A tyrosine, lying near a phenylalanine on one helix, was the landmark of this site on a bacterial HTH arsR-type domain-containing protein. The rest of the site ran along the target's C-terminal helical region and into its tail.

Target sequence: MPEPKDVERCEYMHVHEAIVNQVNQNMPDEEVLYDLAELFKIFGDSTRIKILYVLFESEMCVCDIAQLLGMTQSAISHQLRSLKQSRLVKARREGKTVFYSLADGHVRTILDQGMEHVAELLPLHIL

Starting minibinder: SPAGSPVADNFHAMREYIQLARGLLRRFVRGELTAAEVRREIERGMRARFRRMRLSPRRSRALLRKHLRLTDRHIRALQ

In silico complex, binder last:
């Protein structure tokens, strides 16, 4: 493993108290920050991102998602269970079929902002 | 399929931008296109895509401004 390079920092080891105090007053508690980190870990999986992208376009049943992504229904069901448990997707029953969709507009907005950020990173991936 | 929301329009337009811009920026880095040519091809290509998406003229102008600003940033980063 390569040795990490030094991060840029102030020339002196000096605490900027006014700014630190201001930020500290607005910090969420550790439990909230932990929950936020856990949420982003769920998005940080290529299979789950593919499923979320599919559901961004249309609600869909497990068999159709599996067909579209070239995966087994068992694998897709496993991922949907995790996504539903995290309340990123929801299900509705229509007869014998269960359709999955994105849970709400927040999930759509997160995916949209992520896509925008990926577009900003294009130069890093060109070379 | 859901359509017409600002979030969905932005998401689909940005997806299209990435696909188009990636190829053009590669050609720019290879010296095959100038900065002006990249900007022109982005404008032409994205306007065609916005028409197929049936975006309003107002929405198309807003998205195009965003994409051209982003293109200018990319060109600077690659120079």
């Amino acid at each position: 493993m390569p040795e990490p390079k030094d991060v840029e920092r102030c020339e002196y080891m000096h605490v900027h108290e006014a700014i630190v105090n201001q930020v500290n007053q607005n910090m969420p508690d550790e439990e909230v920050l932990y929950d936020l980190a856990e949420l982003f870990k769920i998005f940080g999986d290529s299979t789950r991102i593919k499923i979320l992208y599919v559901l961004f376009e249309s609600e869909m049943c497990v068999c159709d998602i599996a067909q579209l992504l070239g995966m087994t229904q068992s694998a897709i069901s496993h991922q949907l269970r995790s996504l539903k448990q995290s309340r990123l997707v929801k299900a509705r029953r229509e007869g014998k079929t269960v359709f999955y969709s994105l849970a709400d507009g927040h999930v759509r907005t997160i995916l949209d902002q992520g896509m925008e950020h990926v577009a900003e990173l294009l130069p890093l991936h060109i070379l | 399929s859901p359509a017409g929301s600002p979030v969905a329009d932005n998401f689909h337009a940005m997806r299209e931008y990435i696909q188009l811009a990636r190829g053009l920026l590669r050609r720019f880095v290879r010296g095959e296109l100038t900065a002006a040519e990249v900007r022109r091809e982005i404008e032409r290509g994205m306007r065609a895509r916005f028409r197929r998406m049936r975006l309003s003229p107002r929405r198309s102008r807003a998205l195009l401004r965003k994409h051209l600003r982003l293109t200018d940033r990319h060109i600077r980063a690659l120079q």

All structures and binding outcomes here were computed, and none was checked by experiment. The binder, 79 residues long, met the target mainly through its first and third helices. Each design was made by swapping residues in the running best and was then compared with it.

## Design 1: binder position 26

The swap p.Arg26Tyr replaced a first-helix arginine that rested against target Ile126. In summary, the predicted change was neutral, and the starting design remained the running best. Tyrosine only grazed Ile126, suggesting that this peripheral contact contributed little.

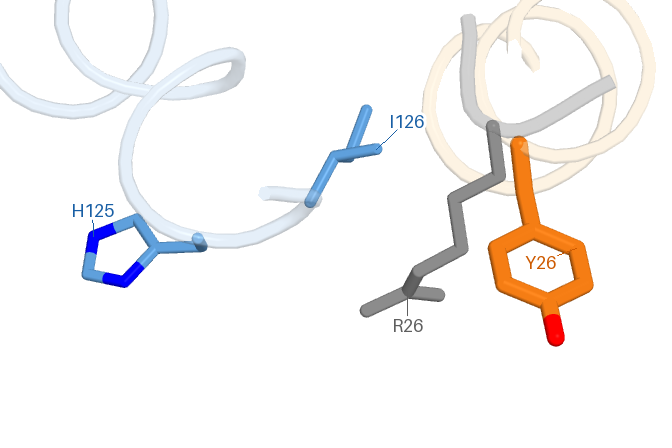
The swap p.Arg26Tyr near target His125 and Ile126, with the old side chain gray, the new one orange and target residues blue. These views use one predicted model apiece and draw its polar contacts as dashes; some don't hold up in repeat predictions, and the text doesn't count them.

## Design 2: binder positions 29 and 74

The binder was altered by p.Val29Met + p.His74Ile. Val29 had brushed target Ile126, while His74, on the third helix, hydrogen-bonded to the backbone of target Ala119 and lay against Glu120, Leu122 and Pro123. The predicted grip loosened, and the pair was dropped. No reliable pose emerged. Isoleucine's side chain cannot make that hydrogen bond, a plausible cost, though neither swap was tested alone.

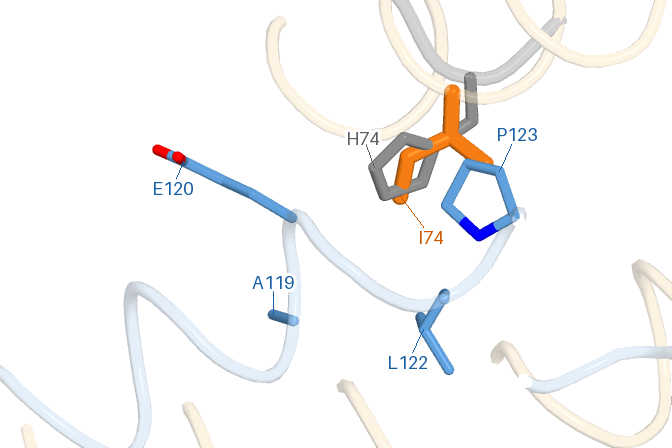
The swap p.His74Ile beside target Ala119, Glu120, Leu122 and Pro123.

## Design 3: binder position 70

In p.Leu70Gln, glutamine replaced a third-helix leucine that sat on target Ala119 and Glu120. For this variant, predicted binding strength shrank, so leucine stayed. The binder could not be placed with confidence. A polar amide was probably a poor cover for alanine's methyl group.

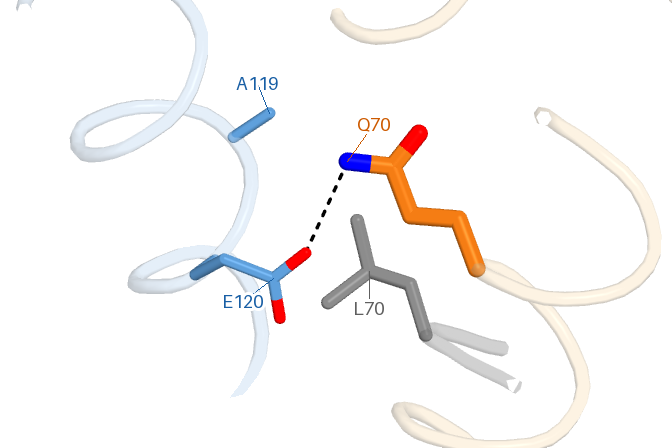
The swap p.Leu70Gln with target Ala119 and Glu120.

## Design 4: binder positions 2 and 14

Next came p.Pro2Gly + p.Met14Lys. Pro2, in a loop, skimmed target Arg108, and first-helix Met14 pressed on target Met115, Glu116 and Ala119. Predicted binding suffered, and neither swap was kept. The pose became uncertain. Lysine may have brought charge too near a nonpolar patch, but glycine's flexibility could also have contributed.

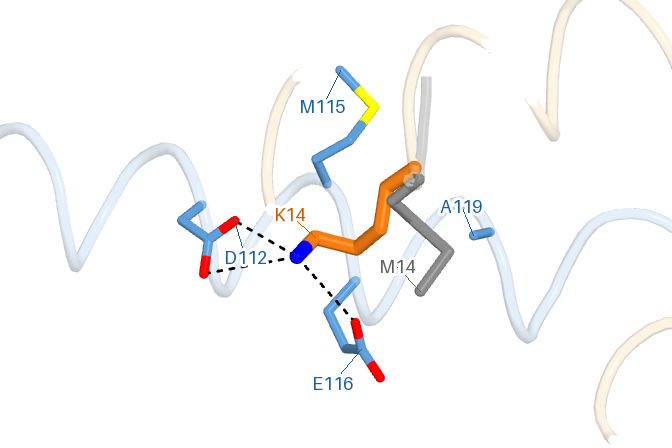
The swap p.Met14Lys among target Asp112, Met115, Glu116 and Ala119.

## Design 5: binder positions 10 and 11

The pair p.Asn10His + p.Phe11Met changed first-helix neighbours. Asn10 hydrogen-bonded to target Asp112. Phe11 nestled among target Tyr53, Phe56, Leu111, Asp112 and Met115, its backbone also bonding to Asp112. The predicted result was an improvement, and this became the running best.

His10 hydrogen-bonded to both Asp112 and Glu116, while Met11 kept phenylalanine's partners. Binder Val7 gained target Phe56 and binder Ile18 gained Val118, although binder Met14 and Arg15 lost some packing. Either the extra hydrogen bond or methionine's pliable fit could explain the gain.

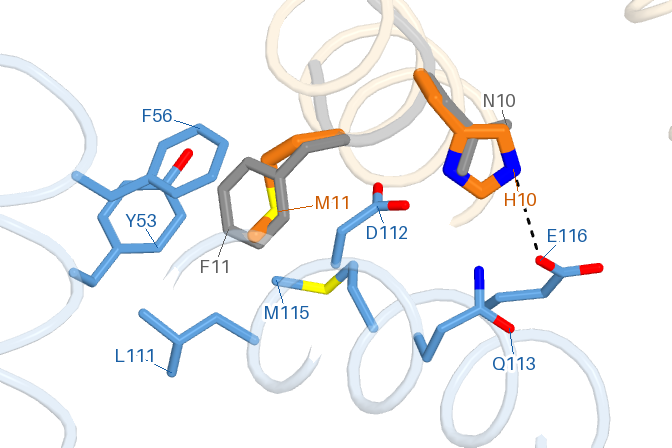
The swaps p.Asn10His + p.Phe11Met with target Tyr53, Phe56, Leu111, Asp112, Met115 and Glu116.

## Design 6: binder positions 10 and 21

With p.His10Trp + p.Ala21Asn, the binder gave up the histidine linking target Asp112 and Glu116 and an alanine that scarcely reached target Leu122. Its modelled grip loosened sharply, and the pair was discarded. No dependable pose was found. Tryptophan may have been too bulky to serve both carboxylates, though asparagine, a weak helix former, was also suspect.

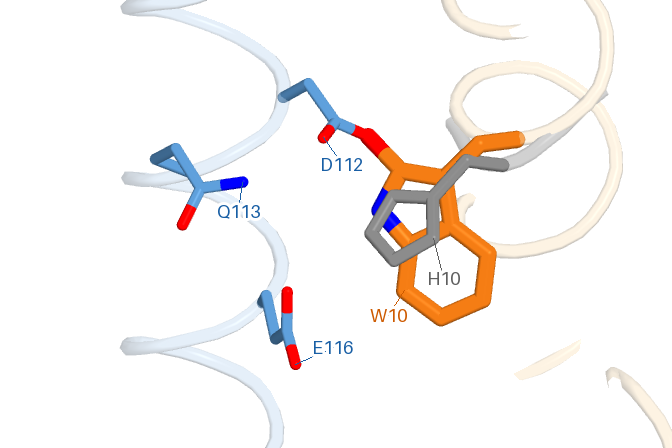
The swap p.His10Trp near target Asp112, Gln113 and Glu116.

## Design 7: binder positions 11 and 25

The swaps p.Met11Leu + p.Leu25Asp changed the methionine in the target's Tyr53 and Phe56 pocket and a first-helix leucine lying on target Leu122 and Ile126. Predicted binding strength fell steeply, and both were rejected. The complex had no convincing arrangement. Aspartate against two greasy side chains was a likely liability, leaving leucine's effect at position 11 unresolved.

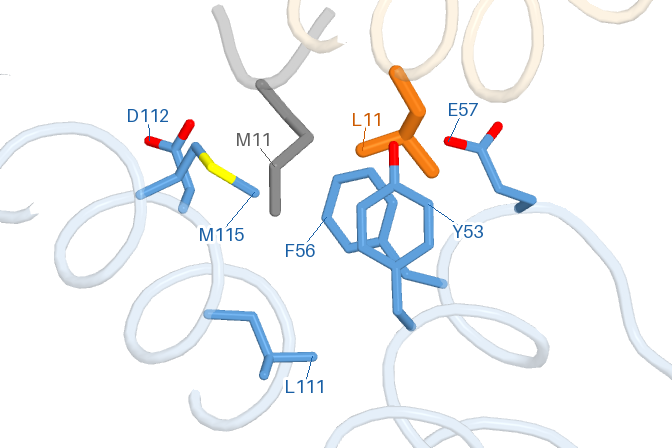
The swap p.Met11Leu, laid onto the earlier design's pose, with target Tyr53, Phe56, Leu111 and Met115.

## Design 8: binder positions 11 and 74

Acids replaced both the pocket methionine and the histidine bonded to target Ala119 in p.Met11Glu + p.His74Asp. Predicted binding suffered badly, so the running best stood. The binder's placement was unresolved. Each acid probably faced repulsion, Glu11 from target Asp112 and Asp74 from target Glu120, and burying a charge is itself costly.

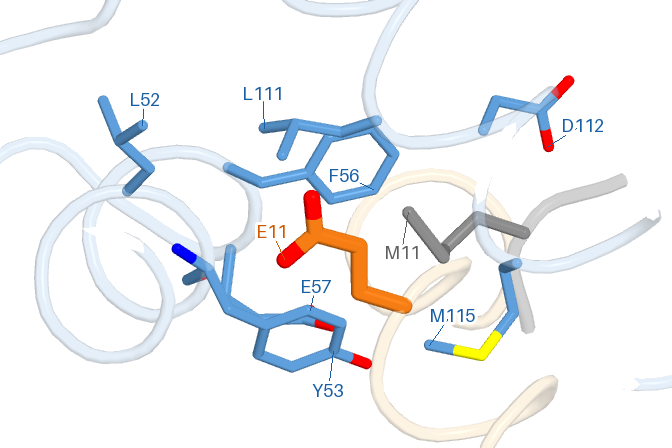
The swap p.Met11Glu, laid onto the earlier design's pose, with target Tyr53, Phe56, Leu111, Asp112 and Met115.

## Design 9: binder position 15

The swap p.Arg15Ile removed a first-helix arginine that hydrogen-bonded to target Tyr53 and formed a salt bridge with Glu57. The prediction was an improvement, making this the running best. Ile15 settled against Tyr53 and Met115, and binder Met14 regained target Met115 and Ala119. Covering this hydrophobic surface apparently outweighed the polar bonds, for which water competes.

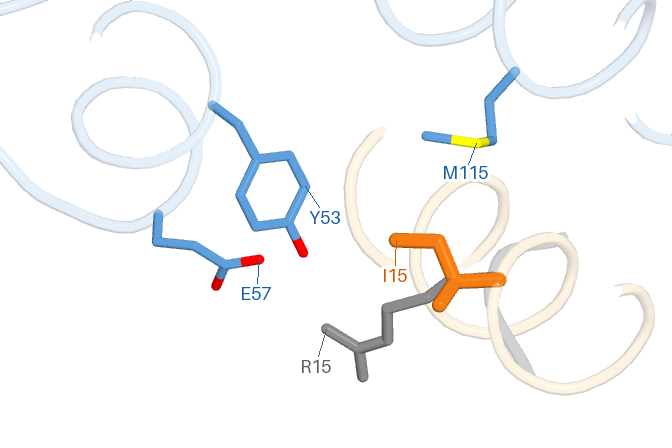
The swap p.Arg15Ile with target Tyr53, Glu57 and Met115.

## Design 10: binder position 14

The binder was altered by p.Met14Arg, at the methionine touching target Met115, Glu116 and Ala119. Its predicted hold weakened greatly, and the swap was dropped. Arg14 formed salt bridges with target Asp112 and Glu116, but binder His10 lost its hydrogen bonds to both. Arginine seemed to take over a neighbour's partners, so attractive new contacts brought no net benefit.

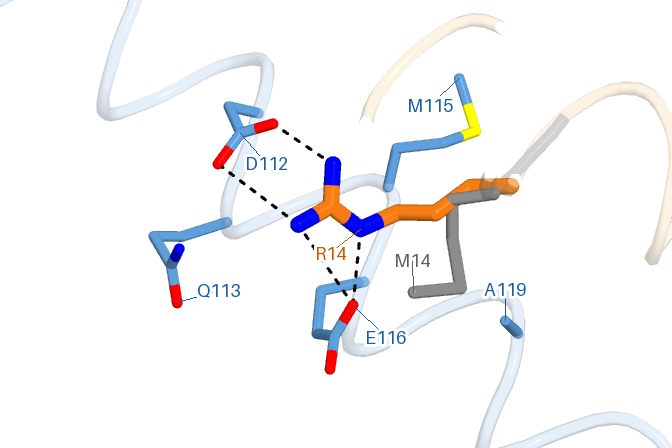
The swap p.Met14Arg among target Asp112, Met115, Glu116 and Ala119.

## Design 11: binder positions 7 and 66

In p.Val7Leu + p.Lys66Arg, the first-helix valine had touched target Phe56, Arg108 and Asp112, and the third-helix lysine had paired with target Glu116. Computed binding strength shrank, and the pair was set aside. Leu7 missed Phe56. Arg66 kept the salt bridge, but binder His10 lost its bond to Glu116. Either loss may have outweighed a new contact between binder Val29 and target Leu127.

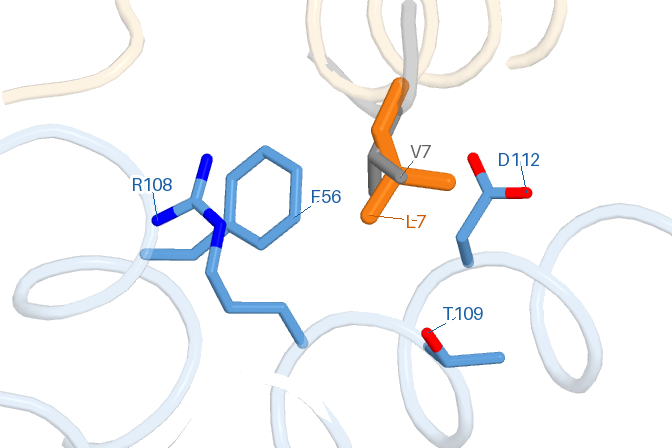
The swap p.Val7Leu near target Phe56, Arg108 and Asp112.

## Design 12: binder positions 15 and 78

The pair p.Ile15Met + p.Leu78Lys replaced the isoleucine on target Tyr53 and Met115 and a third-helix leucine on target Pro123. Predicted binding suffered heavily, and neither was retained. No trustworthy pose remained. Both swaps put long, flexible chains in place of compact hydrophobic ones, perhaps weakening the packing in two regions at once.

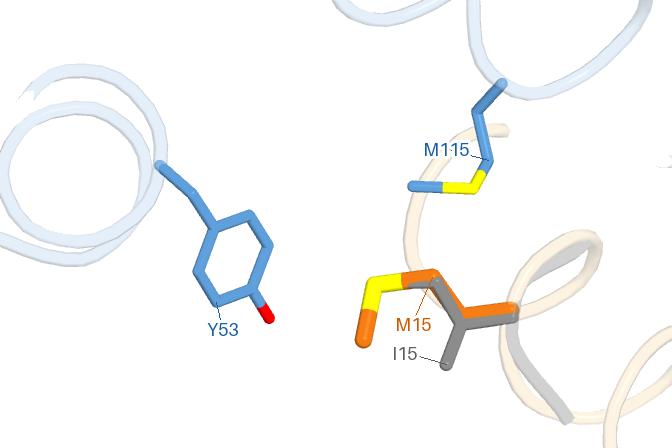
The swap p.Ile15Met beside target Tyr53 and Met115.

## Design 13: binder positions 14 and 70

The swaps p.Met14Asn + p.Leu70Met changed two residues that shared target Ala119, with Met14 also touching Met115 and Glu116, and Leu70 touching Glu120. The predicted outcome was an improvement, and both entered the running best.

Asn14 touched only Glu116, while Met70 kept leucine's partners. Binder Tyr17 gained target Leu122, and binder Lys66 now also lay against Glu116. A smaller residue at 14 may have let its neighbours settle, but the credit could not be divided between the swaps.

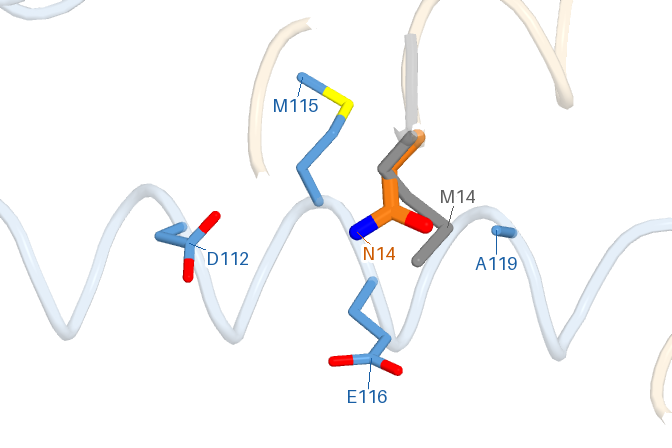
The swap p.Met14Asn with target Asp112, Met115, Glu116 and Ala119.

## Design 14: binder position 70

The binder was altered by p.Met70Asp, where methionine covered target Ala119 and Glu120. The expected grip loosened greatly, so methionine stayed. Asp70 made no lasting contact with the target. Like the earlier glutamine, it probably lacked the necessary nonpolar surface, and it added negative charge near target Glu116 and Glu120.

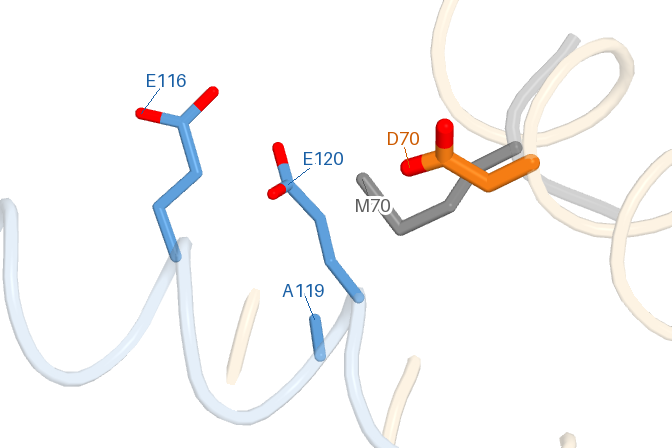
The swap p.Met70Asp near target Glu116, Ala119 and Glu120.

## Design 15: binder position 11

The single swap p.Met11Ile replaced the methionine surrounded by target Tyr53, Phe56, Leu111, Asp112 and Met115. Predicted binding strength dropped sharply, and the swap was rejected. Ile11 lost Tyr53 and the backbone hydrogen bond to Asp112, and binder Val7 shifted from target Phe56 to Arg108. Hydrophobicity alone seemed insufficient: short, beta-branched isoleucine lacked the reach of methionine or phenylalanine.

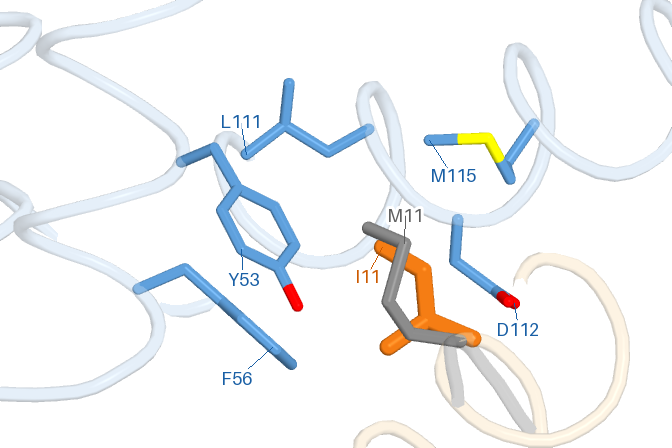
The swap p.Met11Ile among target Tyr53, Phe56, Leu111, Asp112 and Met115.

## Design 16: binder position 5

In p.Ser5Asp, aspartate replaced a loop serine hydrogen-bonded to target Arg108. Predicted binding improved, giving a new running best. Asp5 formed a salt bridge with Arg108, and binder Val7 also came to rest on that arginine. Here an acid met an opposite charge, which probably secured the binder's N-terminal loop.

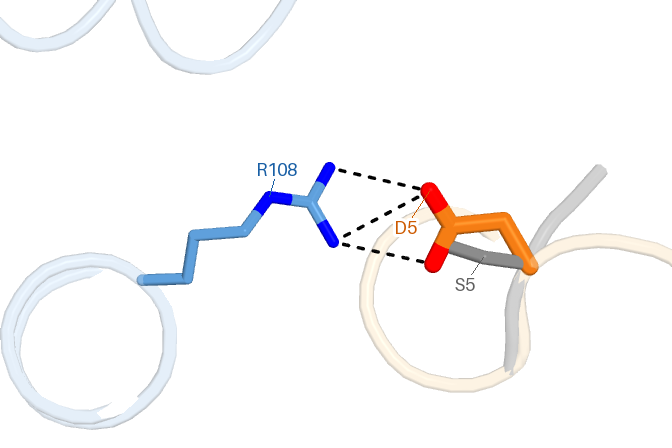
The swap p.Ser5Asp beside target Arg108.

## Design 17: binder positions 25 and 26

The pair p.Leu25Ile + p.Arg26Lys changed two residues resting on target Ile126, with Leu25 also reaching Leu122. The prediction was a large setback, and both were dropped. Ile25 lost Leu122, and Lys26 only brushed Ile126. Binder Tyr17 and Ala77 lost target Leu122 and Pro123, respectively. Since position 26 had tolerated tyrosine, isoleucine's shape was the likelier, though unproven, cause.

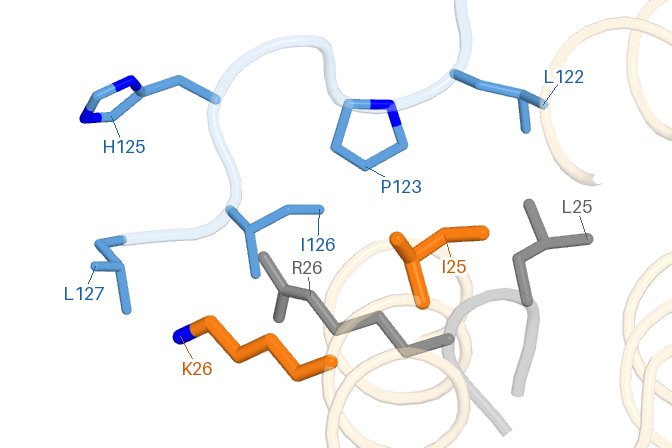
The swaps p.Leu25Ile + p.Arg26Lys with target Leu122, Pro123 and Ile126.

## Design 18: binder positions 5 and 10

The binder was altered by p.Asp5Phe + p.His10Ile, removing the aspartate paired with target Arg108 and the histidine bonded to target Asp112 and Glu116. Its predicted grip loosened greatly, and the running best stood. Phe5 found no stable partner, and Ile10 merely grazed Glu116. Nonpolar side chains presumably left these target charges unsatisfied.

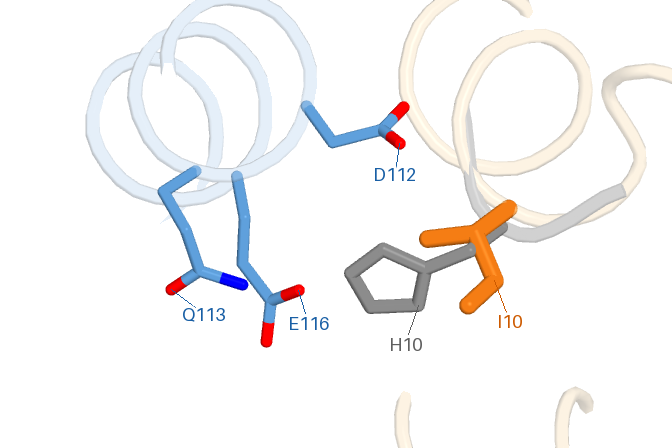
The swap p.His10Ile near target Asp112, Gln113 and Glu116.

## What the target wants

The overall best was design 16, carrying p.Ser5Asp + p.Asn10His + p.Phe11Met + p.Met14Asn + p.Arg15Ile + p.Leu70Met. It was predicted to bind far better than the start, with a confidently modelled interface.

Final sequence: SPAGDPVADHMHANIEYIQLARGLLRRFVRGELTAAEVRREIERGMRARFRRMRLSPRRSRALLRKHLRMTDRHIRALQ

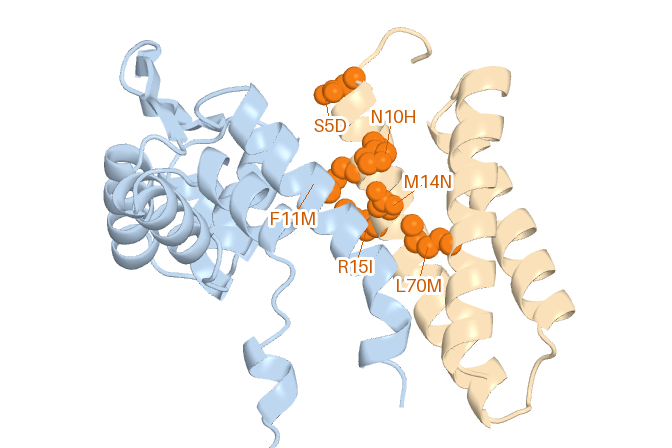
The final complex, with the target pale blue, the binder pale orange and side chains that differ from the start as orange spheres.

The predictions favored a hydrophobic centre around target Tyr53, Phe56 and Met115, filled by a far-reaching side chain such as methionine at binder position 11 and by isoleucine at 15. Toward the target's tail, they favored methionine or leucine at 70 over Ala119. The best design also kept Leu25 on target Leu122 and Ile126, Leu78 on Pro123, and His74 bonded to the Ala119 backbone, though these were only tested in paired swaps.

Along the charged rim, the predictions favored an acid at binder position 5 facing target Arg108, and histidine at 10 bridging Asp112 and Glu116, with small, neutral asparagine at 14 and lysine at 66 nearby. They argued against polar or acidic side chains at 70, beta-branching at 11, and a long basic residue at 14 competing for histidine's partners.